Target, an HTH cro/C1-type domain-containing protein: MDNHFVNTTEEEILNFYQNISKIVRNVRQKKGISQLDLALEIGIKSVAFYSNCESCRYGKHFNLEHLYKISKALDIDICSFFKYT

Starting antibody Fv, numbered sequentially along each chain: VH: QVQLVESGGGVVRPGRSLRLSCAASGFTFSDYDYNWVRQAPGKGLEWVAYISIDPRLKYYRDSVKGRFTISRDDSKNTLYLQMNSLRTEDTAVYYCARVKPLFDVNGNLFDIMDVWGLGTTVTVSS VL: DIVMTQSPLSLSVTPGEPASISCRSSQSLLSEDGLNLLDWYLQKPGHSPQLLIYLASERASGVPDRFSGSGSGTEYTLKISRVEAEDVGVYYCMQNLRYPLTFGQGTKLEIK

The two are predicted to dock like this:
Amino acid sequence: MDNHFVNTTEEEILNFYQNISKIVRNVRQKKGISQLDLALEIGIKSVAFYSNCESCRYGKHFNLEHLYKISKALDIDICSFFKYT
Amino acid sequence: QVQLVESGGGVVRPGRSLRLSCAASGFTFSDYDYNWVRQAPGKGLEWVAYISIDPRLKYYRDSVKGRFTISRDDSKNTLYLQMNSLRTEDTAVYYCARVKPLFDVNGNLFDIMDVWGLGTTVTVSS
Amino acid sequence: DIVMTQSPLSLSVTPGEPASISCRSSQSLLSEDGLNLLDWYLQKPGHSPQLLIYLASERASGVPDRFSGSGSGTEYTLKISRVEAEDVGVYYCMQNLRYPLTFGQGTKLEIK
């Protein structure tokens, strides 16, 4: 049975996360904050893991807890991360 | 026609306040971010402040932090700059500029200031 | 703060001849996404600024193809292949990499 209420693709879901991460990167870069400094501030011990989330490489993406902490570190409403989704 | 029009400039003594307005027409005001940029007489351009679509996200040049407040009222299609504790070095023409978000072919986010207002003159003198 | 330095600060050109304006930044303007976040503006006498070039080399809507931009990192150039009378004004480069946004000092273009 192929009938369902929501039809999403892997590409569509990847684009969703990519758009969130693009906003995070844009705000972080405009503030002059390195990936290392932001990762440390939000308690991510691996800057490589942070970098993969910010670029959506290797199946990584930010989760809601990450986005909440990033919103506090960047002093921005968490809802702003979704404005291009 | 897409347009931004500033108002509220004038001549004031140091220590006084002014509120600048920037009225938008011909486009959806709430879809954009905005800058204020100023130009002292005979001088170059100087960025003053930024406000995002999320009005809590604001940035100021150091020399105006704590004295100037950028704000927006999307229901009135108007951008504001509240300027307190004015100094003679704040004397300038003040422009508002629309910030348009764009994506490159690889989906990378950037922006441009594609529409500028006409300017309003602020003179702070003793 | 990223310091933007233009040269020359004044330029007098015979109509129909080329013009070239340089802009140097104190830090690379290459974003982490590989974009050169350098824009050029023209302010004609008595007018507000208008966008000419963005991303170092992309012409804004309505800008004639005699205007071209090039460069990367810390060094950028605006070229006008054949200067016309309407090109008179002050040219500014601006970095859009991080706050505070900063402009060059301006280059005044005049007709000989």

All structures here, and all verdicts on whether a change strengthens, weakens or preserves binding, are computed rather than measured.

The first mutant carries heavy-chain p.Leu57Asp, in CDR-H2, where the leucine rests against target Ile76. The predicted effect is positive, and this becomes the current lead. The aspartate still touches Ile76, while heavy-chain Ser52 gains a hydrogen bond to target Lys83 and heavy-chain Asp111 a salt bridge to target Lys30. The benefit may come from these polar contacts elsewhere.

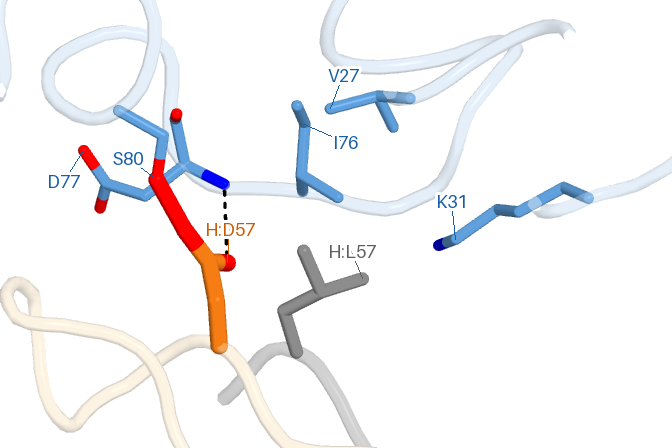
Heavy-chain p.Leu57Asp, with the old side chain in gray, the new one in orange, and target Val27, Lys31, Ile76, Asp77 and Ser80 in blue. In every panel, a dashed line is a polar contact in that particular model; some don't hold up in repeat predictions, and the text doesn't count them.

Heavy-chain p.Arg56Asn and p.Leu109Tyr come together. Arg56, in CDR-H2, forms a salt bridge with target Asp77, and Leu109, in CDR-H3, sits among target Lys22, Ile23, Asn26 and Tyr84. The pair is expected to reduce affinity sharply. The model cannot place this antibody reliably, so new contacts are unknown. A lost charge pair, crowding by tyrosine, or both could be responsible.

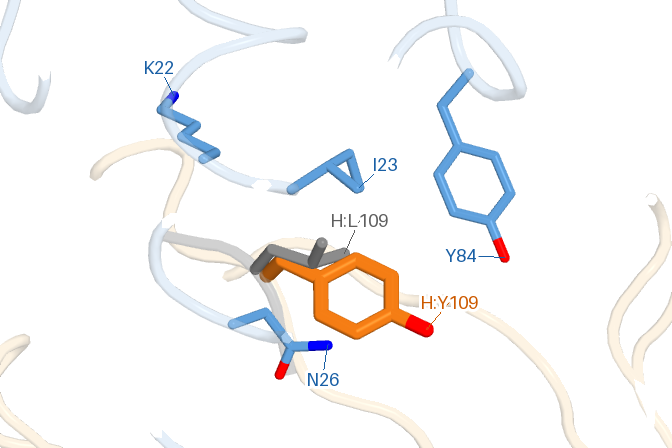
Heavy-chain p.Leu109Tyr with target Lys22, Ile23, Asn26 and Tyr84.

Light-chain p.Asn96Asp alters a CDR-L3 residue that hydrogen-bonds to target Lys30. By the model, this mutant is less likely to bind than the current lead. The aspartate does form a salt bridge with Lys30, but heavy-chain Phe103 and Leu109 lose touch with target Lys22. Since heavy-chain Asp111 already pairs with Lys30, a second acid may not repay the cost of shedding its water.

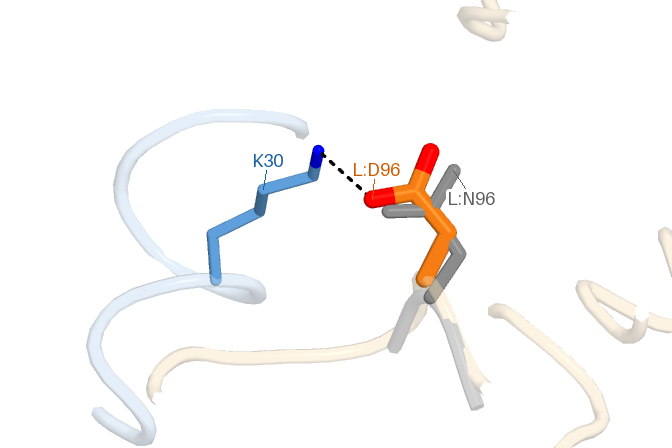
Light-chain p.Asn96Asp beside target Lys30.

Heavy-chain p.Leu109Trp changes only the leucine lying against target Lys22, Ile23, Asn26 and Tyr84. The predicted effect is strongly negative, and no dependable bound structure emerges. Both mutants with an aromatic ring here fare badly, which suggests that the space beside this target helix fits leucine but little more.

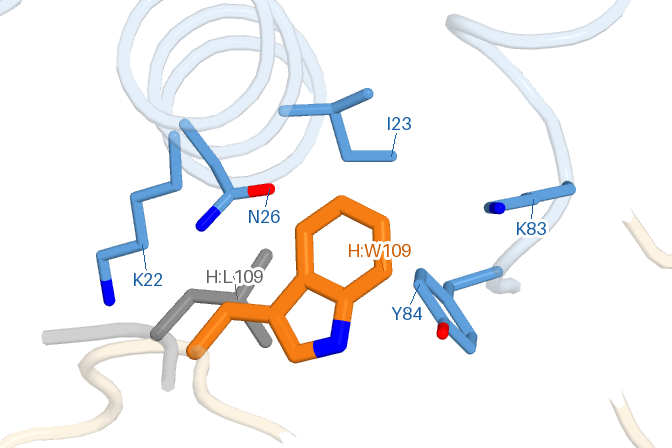
Heavy-chain p.Leu109Trp among target Lys22, Ile23, Asn26, Lys83 and Tyr84.

The next mutant combines heavy-chain p.Asp33Thr, in CDR-H1, with light-chain p.Arg98Ser, in CDR-L3. The aspartate pairs with target Lys83, and the arginine lies against target Lys30 and Gly32. These changes are expected to reduce affinity. Thr33 makes no lasting contact, and Ser98 reaches only Lys30. Either the missing salt bridge or the reduced packing could account for this.

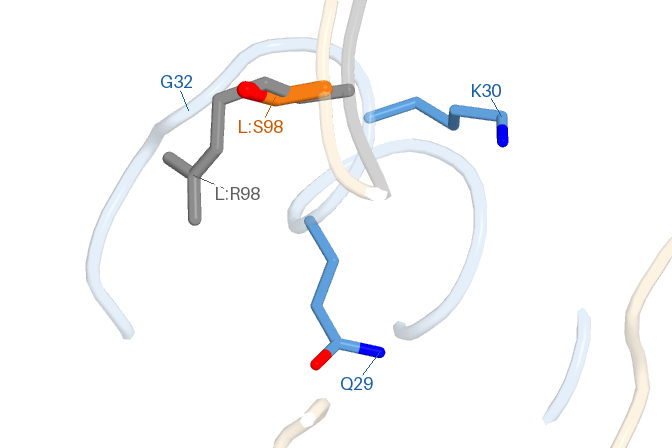
Light-chain p.Arg98Ser near target Gln29, Lys30 and Gly32.

Light-chain p.Tyr99Thr replaces a CDR-L3 tyrosine that leans on target Lys30 and shares a backbone-to-backbone hydrogen bond with it. The predicted effect is negative. Threonine keeps the backbone bond but loses the packing, and the salt bridge from heavy-chain Asp111 to Lys30 disappears too. The ring plausibly holds the lysine in position for that partner.

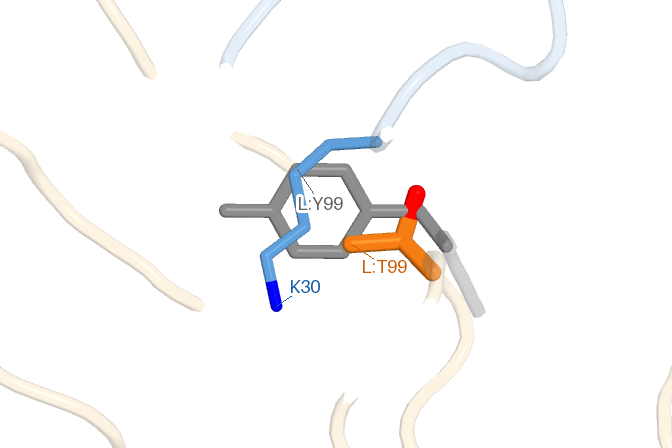
Light-chain p.Tyr99Thr with target Lys30.

Heavy-chain p.Asn108Asp affects a CDR-H3 residue that only grazes target Arg25. Predicted affinity is essentially unchanged, and the change is not kept. The aspartate finds no stable partner, although target Lys22 and Arg25 are nearby. Merely placing an acid near basic residues seems to offer little.

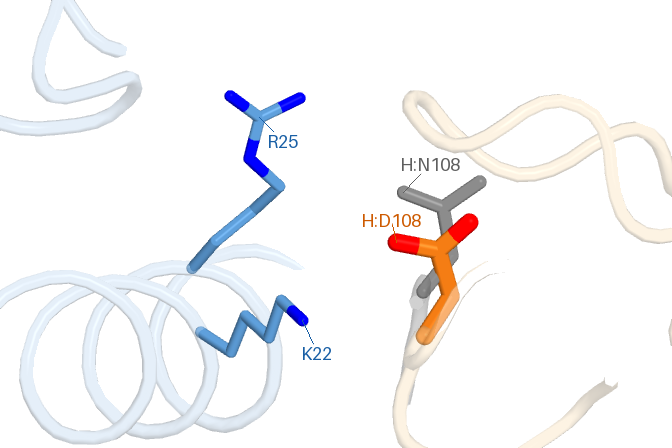
Heavy-chain p.Asn108Asp near target Lys22 and Arg25.

Light-chain p.Asp33Trp and p.Tyr99Arg are made together. Asp33, in CDR-L1, forms a salt bridge with target Arg25, while Tyr99 holds target Lys30 as described. By the model, the mutant is much less likely to bind, and its placement is too uncertain to read contacts from. Removing an acid and adding a base probably suits this positively charged surface poorly, though tryptophan's bulk may also matter.

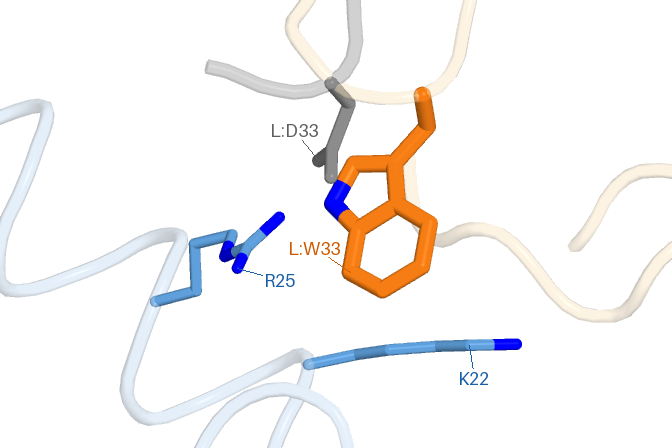
Light-chain p.Asp33Trp with target Lys22 and Arg25.

Heavy-chain p.Pro55Gly replaces a CDR-H2 proline that has no consistent contact with the target. The predicted effect is neutral, so the current lead stands. Glycine makes no steady contact either. It allows far more backbone freedom than proline, so rigidity here appears to matter little.

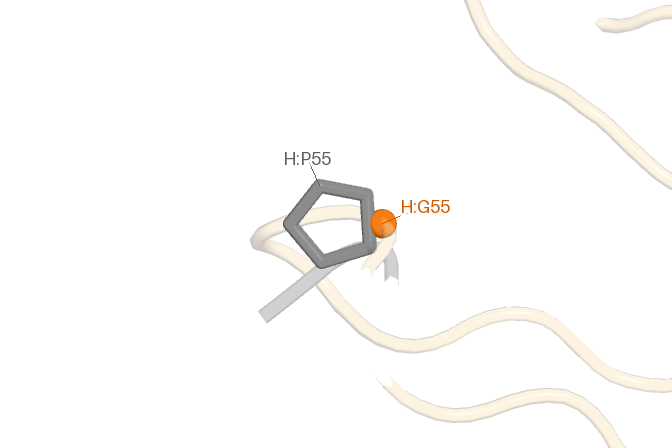
Heavy-chain p.Pro55Gly, with no target residue close enough to be drawn.

Heavy-chain p.Pro101Val and p.Phe103Arg both fall in CDR-H3, where the proline touches target Tyr84 and the phenylalanine target Lys22. Together they are expected to enhance affinity, and both enter the current lead. Val101 stays against Tyr84, and Arg103 hydrogen-bonds to that tyrosine's backbone. A backbone bond to Lys22 shifts from heavy-chain Gly107 to Asn106, while heavy-chain Asp33 loses its salt bridge to target Lys83. Arginine's new hydrogen bond may help, but its contribution cannot be separated from valine's.

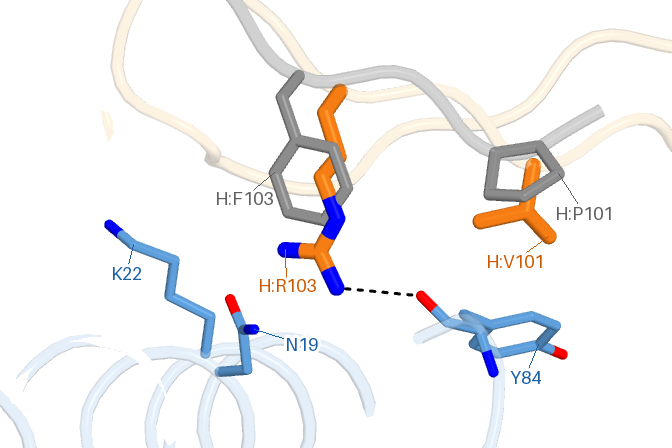
Heavy-chain p.Pro101Val and p.Phe103Arg with target Asn19, Lys22 and Tyr84.

Heavy-chain p.Ile53Val trims a CDR-H2 side chain that contacts target Lys83 and Tyr84. By the model, binding is about as likely as before, and isoleucine stays. Valine reaches Lys83 but not Tyr84, suggesting that this particular contact with the tyrosine is worth little.

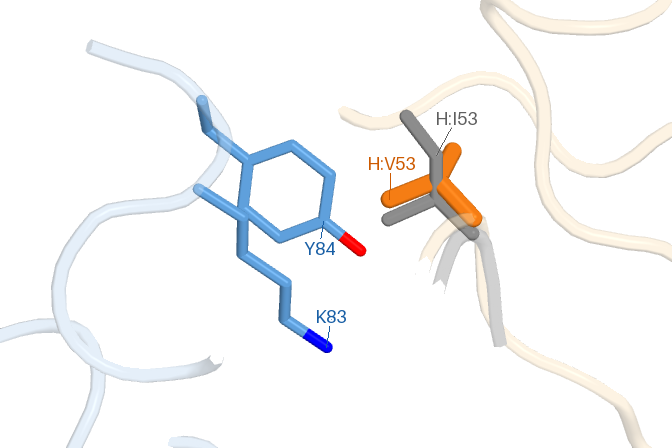
Heavy-chain p.Ile53Val beside target Lys83 and Tyr84.

Heavy-chain p.Ser52Arg, in CDR-H2, is paired with light-chain p.Leu101Gln, in CDR-L3. The serine hydrogen-bonds to target Lys83, and the leucine just brushes target Lys30. The predicted effect is positive, and the current lead takes both changes. Arg52 hydrogen-bonds to target Tyr84, Gln101 remains marginal, and light-chain Tyr99 gains contact with target Lys31. Arginine's longer reach is one plausible explanation, but glutamine could also help by subtly repositioning its loop.

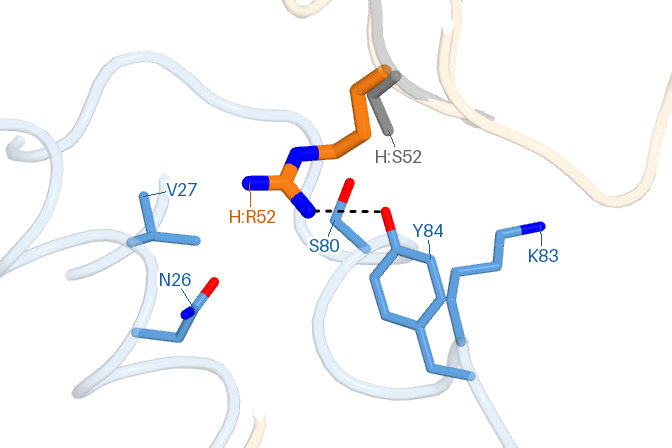
Heavy-chain p.Ser52Arg among target Asn26, Val27, Ser80, Lys83 and Tyr84.

Heavy-chain p.Arg56His and light-chain p.Asp33Leu alter residues that form salt bridges with target Asp77 and Arg25, respectively. The combination is expected to reduce affinity. His56 has no stable contact, and Leu33 touches Arg25 without matching its charge. Heavy-chain Asp54 gains a salt bridge to target Lys83, apparently too little to compensate. As in the earlier mutants at these positions, the cost cannot be assigned to one change.

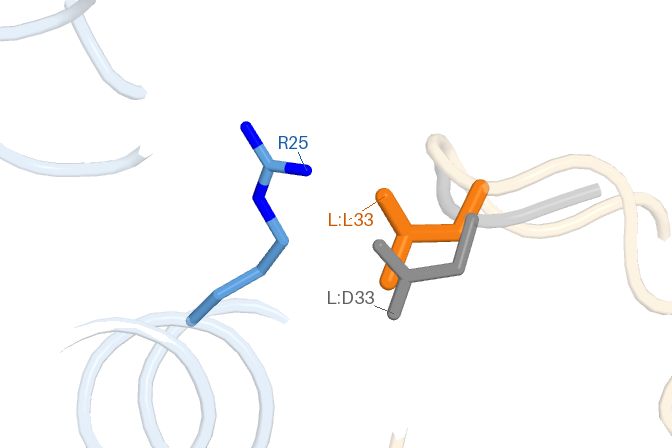
Light-chain p.Asp33Leu beside target Arg25.

Heavy-chain p.Arg52Gly and p.Asp111Glu replace the arginine bonded to target Tyr84 and the CDR-H3 aspartate paired with target Lys30. The model rates this mutant less likely to bind. Glu111 keeps the salt bridge and adds a hydrogen bond to target Asn26, but Gly52 loses the hold on Tyr84, and light-chain Tyr99 leaves target Lys31. Losing arginine seems the simpler explanation, although the longer acid may also fit less well.

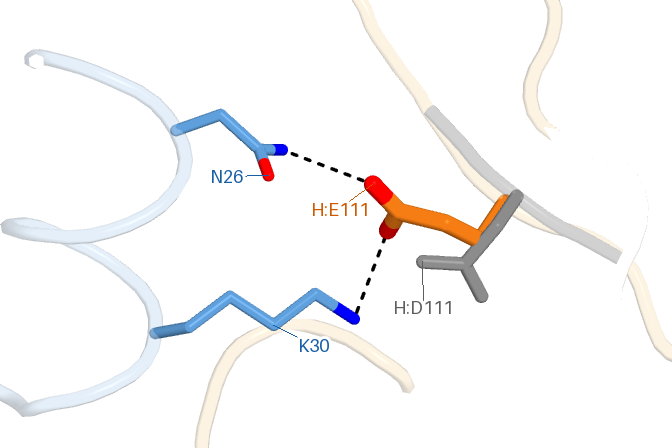
Heavy-chain p.Asp111Glu with target Asn26 and Lys30.

Heavy-chain p.Arg103Ser and p.Gly107Ala are both in CDR-H3. In the current lead, Arg103 hydrogen-bonds to target Asn19 and the backbone of target Tyr84, while Gly107 scarcely meets target Lys22. A large reduction in affinity is expected. Ser103 holds no contact. Ala107 packs against Lys22 and bonds to it through its own backbone, but heavy-chain Asn106 and Asn108 lose their bonds to that lysine. The drop may reflect the missing link between two parts of the target, a loop reshaped by alanine, or both.

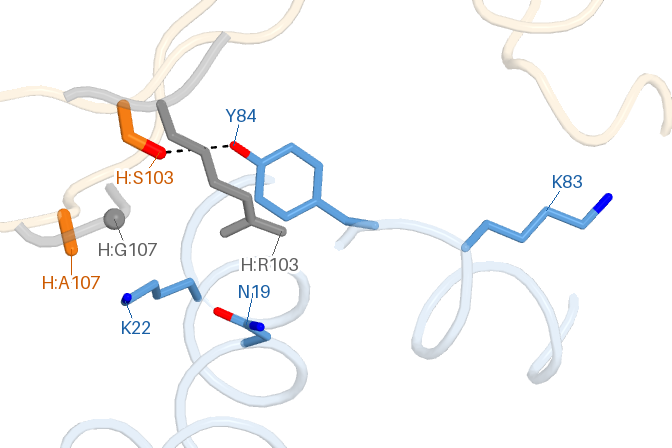
Heavy-chain p.Arg103Ser and p.Gly107Ala with target Asn19, Lys22, Lys83 and Tyr84.

Light-chain p.Glu32Val is combined with light-chain p.Arg98His. Glu32, in CDR-L1, pairs with target Arg28 and contacts target Gln29, but also lies near the like charge of target Glu54. Arg98 rests on target Lys30 and Gly32. The predicted effect is negative. Val32 keeps the Gln29 contacts and touches target Arg25, while His98 retains only Gly32. Any relief from repulsion seems outweighed by the lost salt bridge, the lost Lys30 packing, or both.

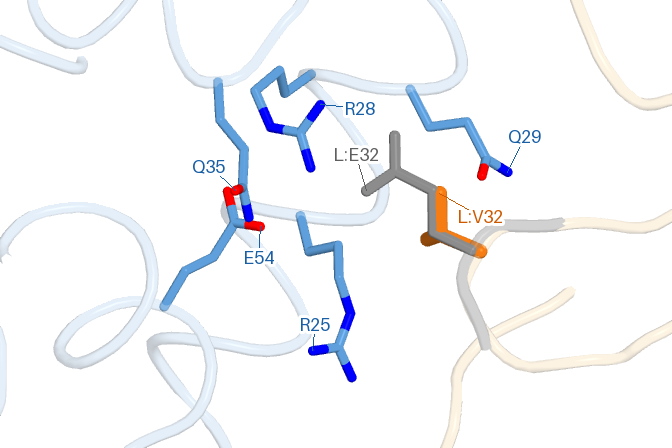
Light-chain p.Glu32Val among target Arg25, Arg28, Gln29, Gln35 and Glu54.

The best design overall carries heavy-chain p.Ser52Arg, p.Leu57Asp, p.Pro101Val and p.Phe103Arg, with light-chain p.Leu101Gln. By the model, it is much more likely to bind than the starting antibody, though its interface is predicted with only moderate confidence.

Its sequence: VH: QVQLVESGGGVVRPGRSLRLSCAASGFTFSDYDYNWVRQAPGKGLEWVAYIRIDPRDKYYRDSVKGRFTISRDDSKNTLYLQMNSLRTEDTAVYYCARVKVLRDVNGNLFDIMDVWGLGTTVTVSS VL: DIVMTQSPLSLSVTPGEPASISCRSSQSLLSEDGLNLLDWYLQKPGHSPQLLIYLASERASGVPDRFSGSGSGTEYTLKISRVEAEDVGVYYCMQNLRYPQTFGQGTKLEIK

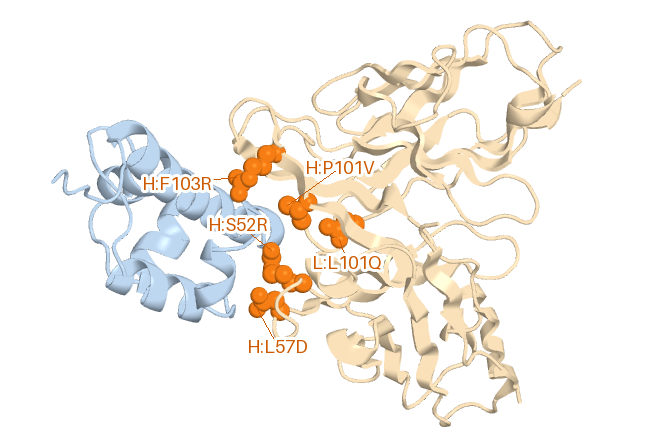
The whole final complex, with the target in pale blue, the antibody in pale orange, and side chains that differ from the start as orange spheres.

The predictions favor a binder that grips two areas of this target. Along the basic helix from target Lys22 to Lys31, they favor specifically paired acids: light-chain Glu32 and Asp33 for target Arg28 and Arg25, and heavy-chain Asp111 for target Lys30. That lysine is also best served by a neutral amide at light-chain position 96 and an aromatic ring at 99, probably helped by a long side chain at 98. Heavy-chain position 109 suits a leucine-sized hydrophobic residue against target Ile23 and Asn26.

From target Ile76 to Tyr84, the predictions favor largely polar partners. Heavy-chain Asp57, the only change predicted to help in isolation, ends up hydrogen-bonded to target Ser80 and the Asp77 backbone, while heavy-chain Arg56 matches Asp77's charge. Target Tyr84 is best met by long hydrogen-bond donors at heavy-chain positions 52 and 103, with valine packing from 101, although that evidence comes from paired changes.

The model disfavors large aromatics at heavy-chain position 109, an extra acid at light-chain 96, a short side chain at light-chain 99, and combinations that remove the charge partners of target Arg25, Arg28 or Asp77 or shorten the arginines reaching target Tyr84.